# Nanobody changes against DNA-binding protein HU

The target was DNA-binding protein HU from Bacteroidota.

Target sequence: MTKAEVVKSIADTTGVDRQEVLQVVEAFMDTVKNAMSQGDNVYLRGFGSFVVKERAEKTARNISKQTTIIVPARKVPTFKPSKAFTAMIK

Starting nanobody, numbered sequentially along the chain: QVQLQESGGGLVQAGGSLRLSCAASGRSVSDLVMGWYRQAPGKERELVATIFLTGLTVYADSVRGRFTIARDNAKNTVYLQMNSLNPEDTAVYYCNAEDLDDEGDRIIDYWGQGTQVTVSS

Co-folded model of the target and the binder:
Amino acid sequence: MTKAEVVKSIADTTGVDRQEVLQVVEAFMDTVKNAMSQGDNVYLRGFGSFVVKERAEKTARNISKQTTIIVPARKVPTFKPSKAFTAMIK
Amino acid sequence: QVQLQESGGGLVQAGGSLRLSCAASGRSVSDLVMGWYRQAPGKERELVATIFLTGLTVYADSVRGRFTIARDNAKNTVYLQMNSLNPEDTAVYYCNAEDLDDEGDRIIDYWGQGTQVTVSS
Repeated sequence: MTKAEVVKSIADTTGVDRQEVLQVVEAFMDTVKNAMSQGDNVYLRGFGSFVVKERAEKTARNISKQTTIIVPARKVPTFKPSKAFTAMIK
Repeated sequence: QVQLQESGGGLVQAGGSLRLSCAASGRSVSDLVMGWYRQAPGKERELVATIFLTGLTVYADSVRGRFTIARDNAKNTVYLQMNSLNPEDTAVYYCNAEDLDDEGDRIIDYWGQGTQVTVSS
């Protein structure tokens, strides 16, 4: 399902003009990205949370070269579904 | 802070009906994601029904067509109408509300104490 299909589905469901729906959908995505880049999480009841997780530094083996490498700590944007949302998935 | 109180459980014959109530306080049920879960002896707690903020409803396959979840905003109460009950429906039924915590920092679940439903054959 593409962004265009999402926008059409929302417009059909809400009766809101398709161009206005597109603008709101784009703004929602930008708002979430901007908040997360500043270290803020986004919490949406009945849906889930957009959170930044830190992945710890770890050691890994390069099998093709038989050497050990260090994978540095990094921040990863993540979506954590709410309990109610998770329960919908069979 | 949300407080939930279930009622309406009891003993019922197979094929019978019951209606569970969940009275909420501290928040309007129209602002909560409300649900019913159940736990039979020796089993994990499982979803029965959810009503989302938009009014979308979701049911477990085992209860679809027999159970109905509904909101009553005037009484600040969520109901579970249970029809065509069978012994496999025997469990403790829990009301659930999904909301933000007091600081608004995360999604949290609130639970009632549960009400026993027993379906005799």

All structures and binding outcomes described here were computed predictions, not measurements.

## 1. Binder Tyr59 and Ile107

The mutant with glutamine in place of both Tyr59 in CDR2 and Ile107 in CDR3 was predicted to bind worse than its parent, the starting design. Neither could be placed reliably on the target, so no contacts explained the result. Both changes traded a largely hydrophobic side chain for a polar amide, and neither was kept.

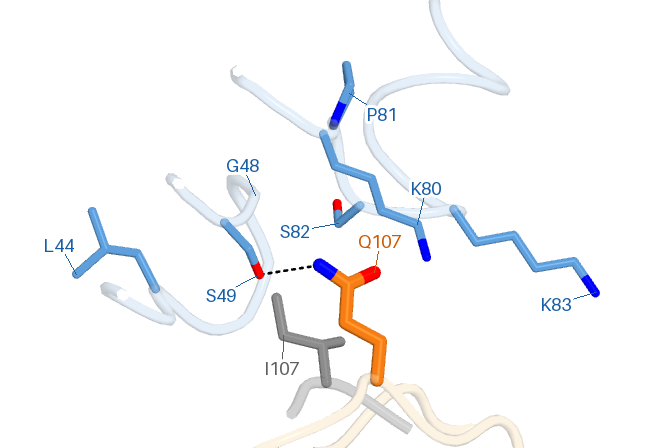
Glutamine (orange) in place of Ile107 (gray), with target residues in blue, including Leu44, Gly48, Ser82 and Lys83. In every panel, a dashed line is a polar contact in that particular model; a bond that most other predictions lack is treated as absent in the text.

## 2. Binder Leu100 and Asp105

In our screen, isoleucine in place of Leu100 and glycine in place of Asp105, both in CDR3, were together predicted to leave binding about the same. Unlike the parent, this mutant had a defined position on the target: Ile100 rested against target Tyr43 and Arg45, and Gly105 grazed that tyrosine. The clearer placement brought no overall advantage, so the starting design remained the parent.

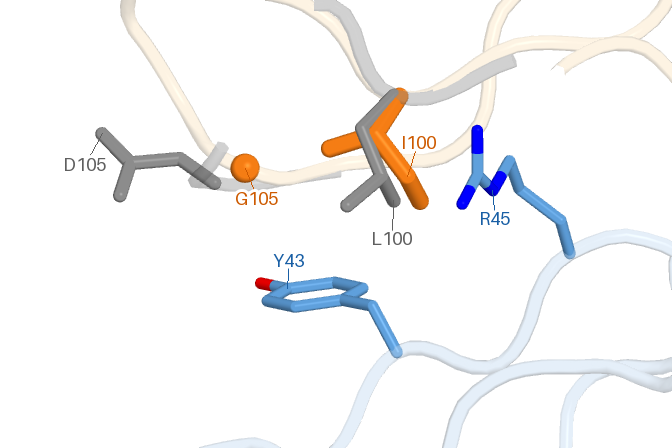
Isoleucine in place of Leu100 and glycine in place of Asp105, with target Tyr43 and Arg45.

## 3. Binder Leu100

For phenylalanine in place of Leu100, the predicted effect on binding was unfavorable. The change kept this CDR3 position hydrophobic but added a larger, rigid ring. That bulk may have been hard to accommodate, although neither mutant nor parent gave a trustworthy arrangement in which to check. Leucine stayed.

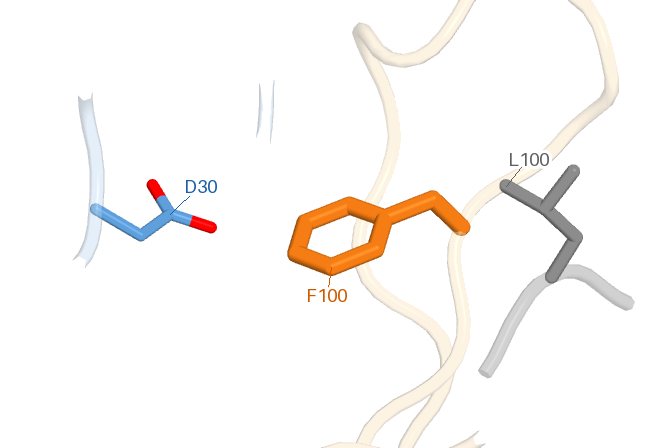
Phenylalanine in place of Leu100, with the parent laid onto the mutant's pose and target Asp30 drawn.

## 4. Binder Leu100

With alanine in place of Leu100, the nanobody was expected to bind worse. Its position on the target remained uncertain, so the loss could not be traced to a contact. Shrinking this nonpolar side chain had helped no more than enlarging it, and the change was dropped.

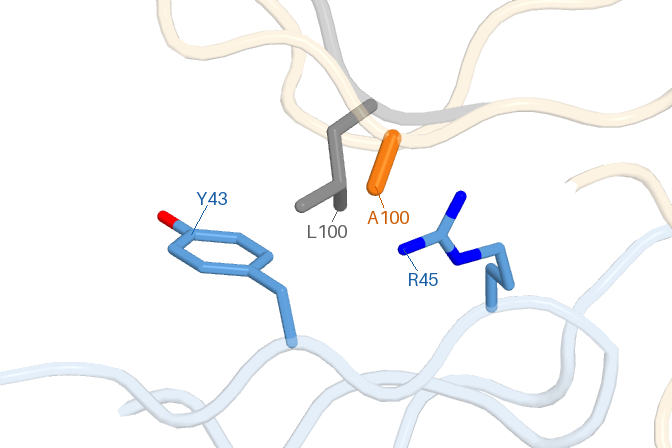
Alanine in place of Leu100, with target Tyr43 and Arg45.

## 5. Binder Asp105

On its own, glycine in place of Asp105 was predicted to strengthen binding. The complex now had a defined arrangement, though Gly105 only brushed Tyr43, on a target strand. Glycine allows backbone angles that other residues disfavor, so it may have let CDR3 take a more suitable shape. The result also suggested that isoleucine at position 100 had cancelled this benefit in mutant 2. The Gly105 mutant became the parent.

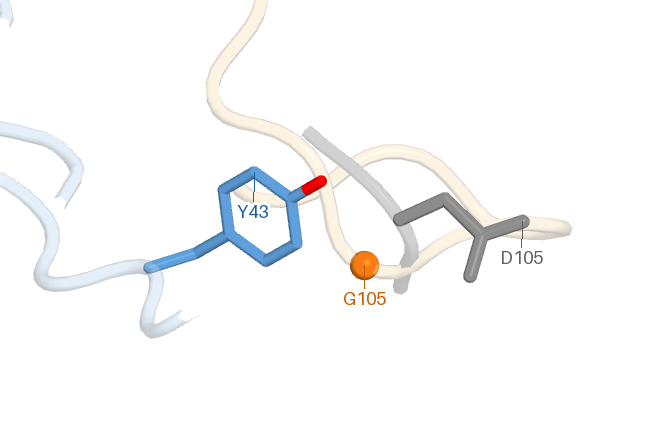
Glycine in place of Asp105, with target Tyr43.

## 6. Binder Leu100

Asparagine in place of Leu100 had a strongly favorable effect on predicted binding. Leucine had simply lain against Arg45, in a target loop. Asparagine preserved that contact and added a hydrogen bond to the same residue. It is close to leucine in size, but its amide oxygen can accept a hydrogen bond from arginine, which probably made it the better partner. Asn100 was carried forward with Gly105.

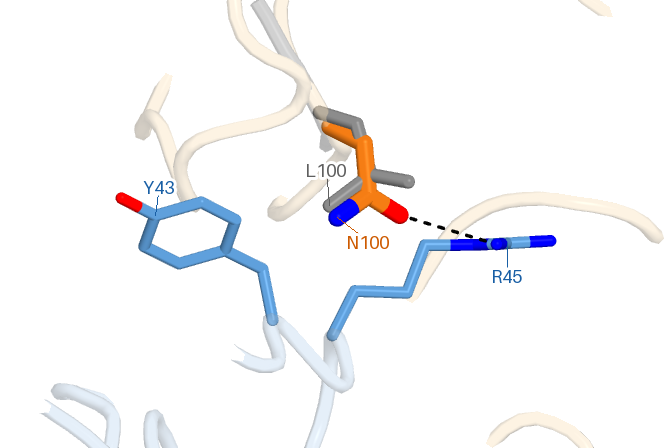
Asparagine in place of Leu100, with target Tyr43 and Arg45.

## 7. Binder Arg27

The mutant with leucine in place of Arg27, in CDR1, was predicted to bind worse. Arg27 had sat near target Arg45, one positive charge beside another, whereas leucine made no lasting contact with the target. Removing an apparent repulsion might have been expected to help, so the contacts did not explain the loss. Arg27 was retained.

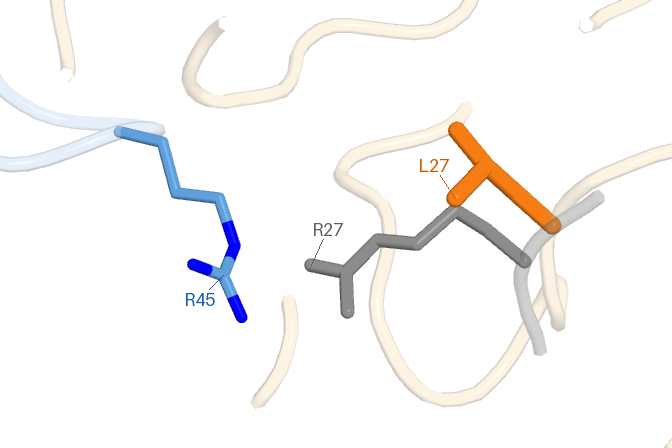
Leucine in place of Arg27, with target Arg45.

## 8. Binder Gly105

In our screen, asparagine in place of Gly105 was predicted to weaken binding. Both residues made only glancing contact with target Tyr43. Since neutral asparagine and charged aspartate had each fared worse than glycine, charge alone was an unlikely explanation, and a need for backbone freedom in CDR3 fitted both. The parent kept glycine.

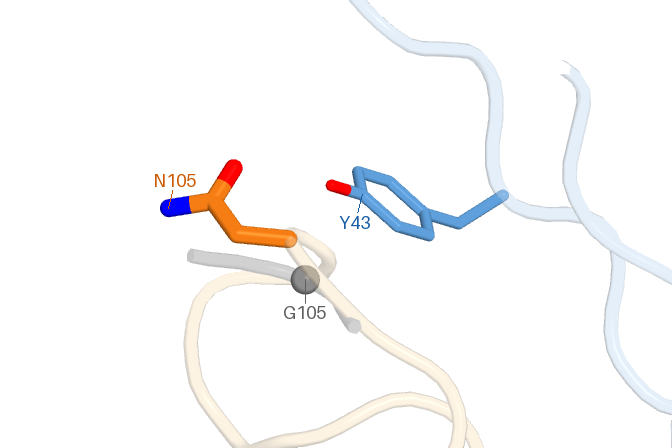
Asparagine in place of Gly105, with target Tyr43.

## 9. Binder Gly105

For tyrosine in place of Gly105, the computed effect on binding was strongly unfavorable. The backbone of Tyr105 formed a hydrogen bond to target Tyr43, which glycine had hardly reached, but binder Asn100 lost its packing against target Arg45. The large side chain may have reshaped CDR3, gaining one contact at the expense of a more useful one. The change was discarded.

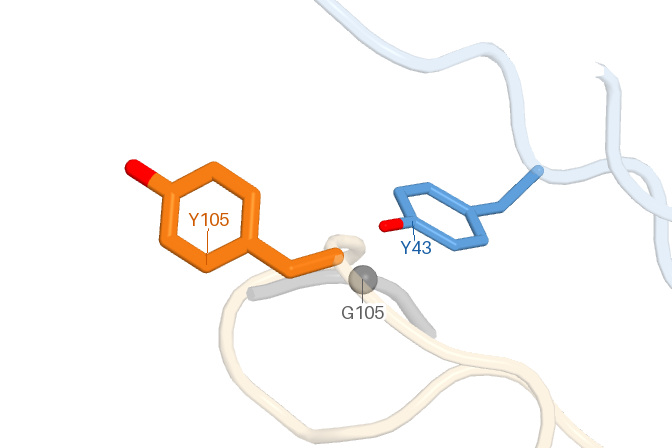
Tyrosine in place of Gly105, with target Tyr43.

## 10. Binder Asp102 and Asp109

With proline in place of Asp102 and asparagine in place of Asp109, both in CDR3, the nanobody was predicted to bind better. Position 102 had no consistent target contact before or after, and Asn109 leaned on Lys83, in a target helix, just as aspartate had.

The contacts therefore offered no explanation. Proline may have stiffened the loop, or removing two negative charges may have eased repulsion within the acidic CDR3, but neither change was tested alone. Both entered the parent.

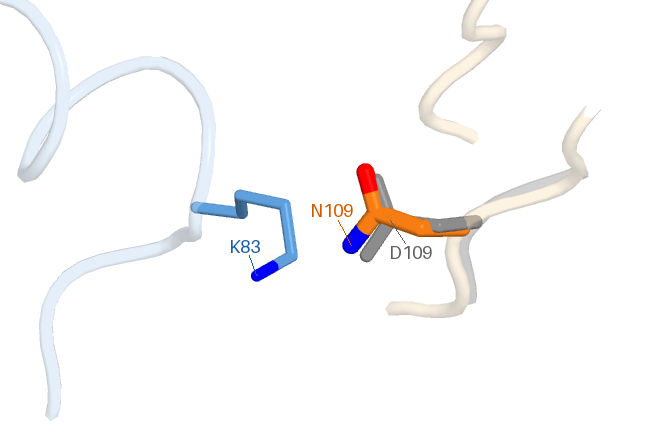
Asparagine in place of Asp109, with target Lys83.

## 11. Binder Arg106

Glutamate in place of Arg106, in CDR3, was predicted to leave binding essentially unchanged. Both residues lay against target Tyr43 despite their opposite charges. This suggested that the contact relied on something they shared, perhaps the hydrocarbon stretch of the side chain, more than on the charged tip. The parent kept arginine.

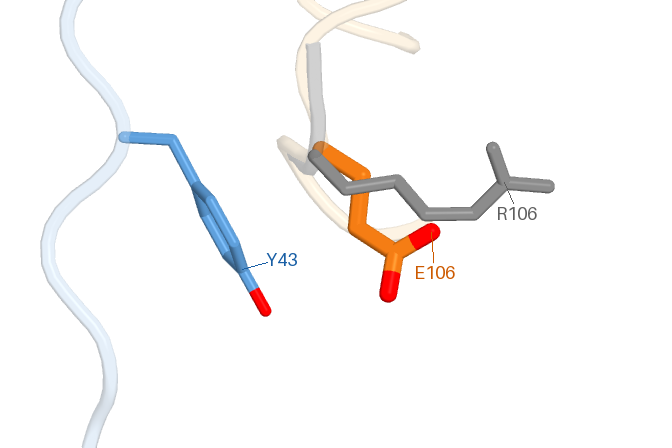
Glutamate in place of Arg106, with target Tyr43.

## 12. Binder Val33 and Leu53

Histidine in place of Val33 in CDR1, together with glutamine in place of Leu53 in CDR2, had a strongly unfavorable effect on predicted binding. His33 still sat against target Gly46, but Gln53 only skimmed target Arg45, where leucine had packed. Binder Phe52 also lost contact with target Gly46 and Ala84.

New contacts, from binder Leu47 to target Met88 and from binder Glu98 to target Ala84, did not compensate. The more polar pair probably disturbed a hydrophobic patch fitted around the target loop, though the blame could not be divided. Neither change was kept.

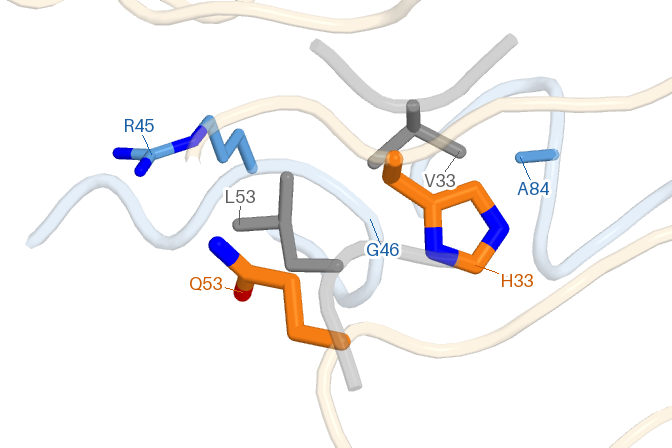
Histidine in place of Val33 and glutamine in place of Leu53, with target Arg45, Gly46 and Ala84.

## 13. Binder Asp31 and Glu98

The mutant with tyrosine in place of both Asp31 in CDR1 and Glu98 in CDR3 was predicted to bind far worse. In the parent, the backbone of Asp31 hydrogen-bonded to target Arg45. Glu98 hydrogen-bonded to target Ser82 and to the backbone of target Gly46, Lys83 and Ala84. The mutant could no longer be placed with confidence. Loss of the glutamate's network was a plausible cause, but the paired changes left that unproven, and both were dropped.

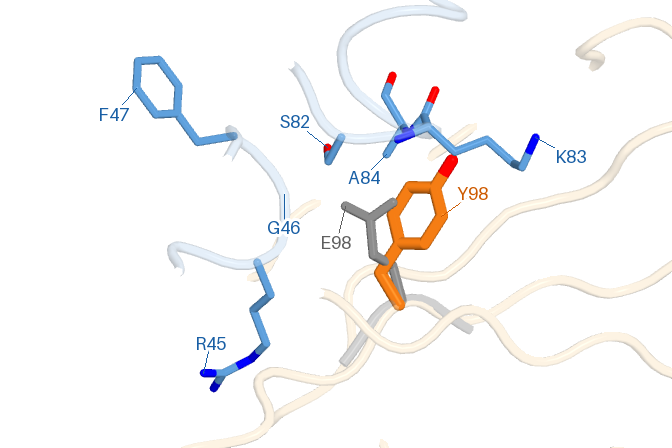
Tyrosine in place of Glu98, laid onto the parent's pose, with target residues including Gly46, Ser82, Lys83 and Ala84.

## 14. Binder Glu98

In our screen, serine in place of Glu98 was predicted to weaken binding greatly. This single change was enough to leave the nanobody without a reliable position on the target. Glutamate's carboxylate can accept hydrogen bonds from several directions, and here it had linked the target's Gly46 loop to the start of a helix, where exposed backbone NH groups typically favor a negative charge. Serine was probably too short and, like tyrosine, lacked the carboxylate. Glu98 stayed.

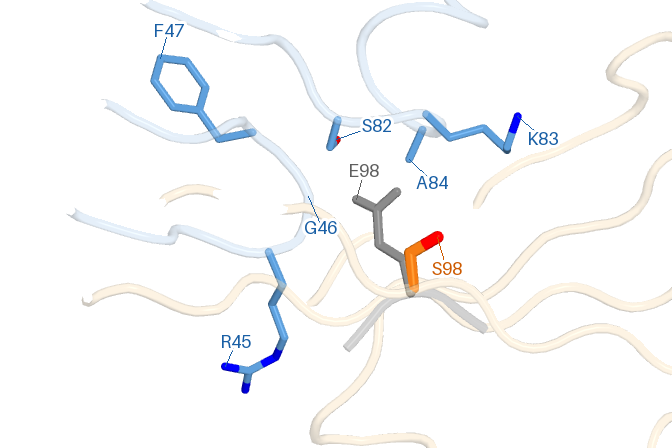
Serine in place of Glu98, laid onto the parent's pose, with target residues including Gly46, Ser82, Lys83 and Ala84.

## 15. Binder Asp31 and Gly105

For phenylalanine in place of Asp31 combined with asparagine in place of Gly105, the predicted effect on binding was unfavorable. Phe31 kept the hydrogen bond from its backbone to target Arg45, and the backbone of Asn105 gained one to target Tyr43. Meanwhile, the hydrogen bond from binder Asn100 moved from the side chain of target Arg45 to its backbone.

Asn105 had already been detrimental in mutant 8, so it may have accounted for this loss, leaving the effect of Phe31 unknown. The parent was unchanged.

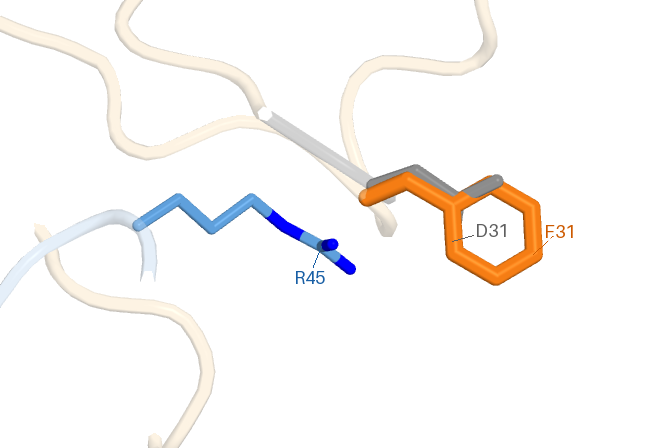
Phenylalanine in place of Asp31, with target Arg45.

## 16. Binder Phe52

With tyrosine in place of Phe52, in CDR2, the nanobody was expected to bind worse. Phenylalanine had nestled against target Gly46, Ala84 and Met88. Tyrosine lost the Ala84 contact, and neighboring binder Leu53 no longer packed against target Arg45. The added hydroxyl may have fitted poorly on this nonpolar surface and shifted the ring. Phenylalanine was retained.

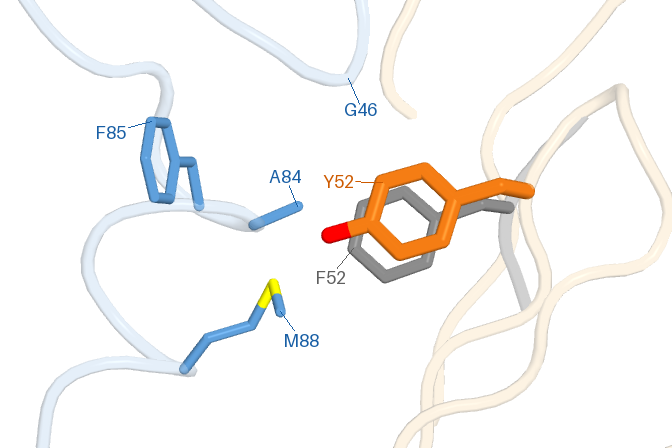
Tyrosine in place of Phe52, with target Gly46, Ala84, Phe85 and Met88.

## The best design and what the target favored

Mutant 10 was the best overall, carrying Asn100, Pro102, Gly105 and Asn109. It was predicted to bind far better than the starting design, with moderate confidence in the modelled interface.

Final sequence: QVQLQESGGGLVQAGGSLRLSCAASGRSVSDLVMGWYRQAPGKERELVATIFLTGLTVYADSVRGRFTIARDNAKNTVYLQMNSLNPEDTAVYYCNAEDNDPEGGRIINYWGQGTQVTVSS

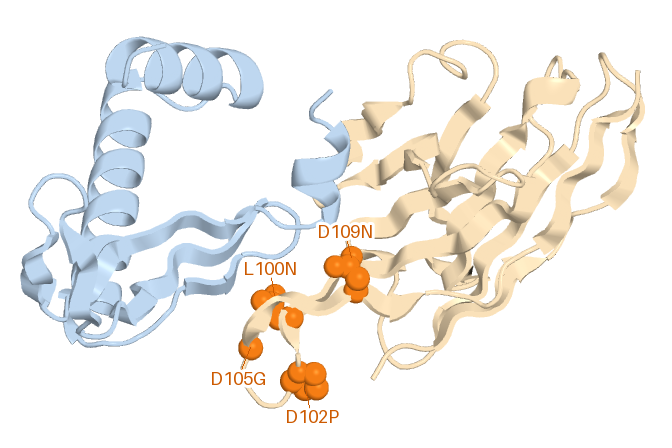
The final complex, with the target pale blue, the binder pale orange and side chains that differ from the start as orange spheres.

The predictions favored a glutamate at binder position 98, bridging target Gly46 and Ser82 to Ala84. Around target Arg45, they favored a hydrogen-bonding amide at binder position 100, accompanied by a salt bridge from Asp99 and a hydrogen bond from the Asp31 backbone. They also favored nonpolar packing from binder Phe52 and the Val33 and Leu53 pair, glycine at 105, and Pro102 with Asn109. Position 106 tolerated either charge.

Other modelled contacts were not tested individually. Binder Ile107 lay against target Leu44, Arg45, Gly48 and Ser82. Binder Tyr37, Leu47, Val58 and Trp111 covered the target helix at Lys83, Ala87 and Met88, and binder Asp61 formed a salt bridge with target Lys90.

On the binder, the predictions argued against removing the Glu98 carboxylate, adding a side chain at 105, adding a hydroxyl to Phe52, making positions 33 and 53 polar together, or exchanging Arg27 for leucine. New contacts did not pay off in mutants that also disturbed the existing ones around target Arg45 and Gly46.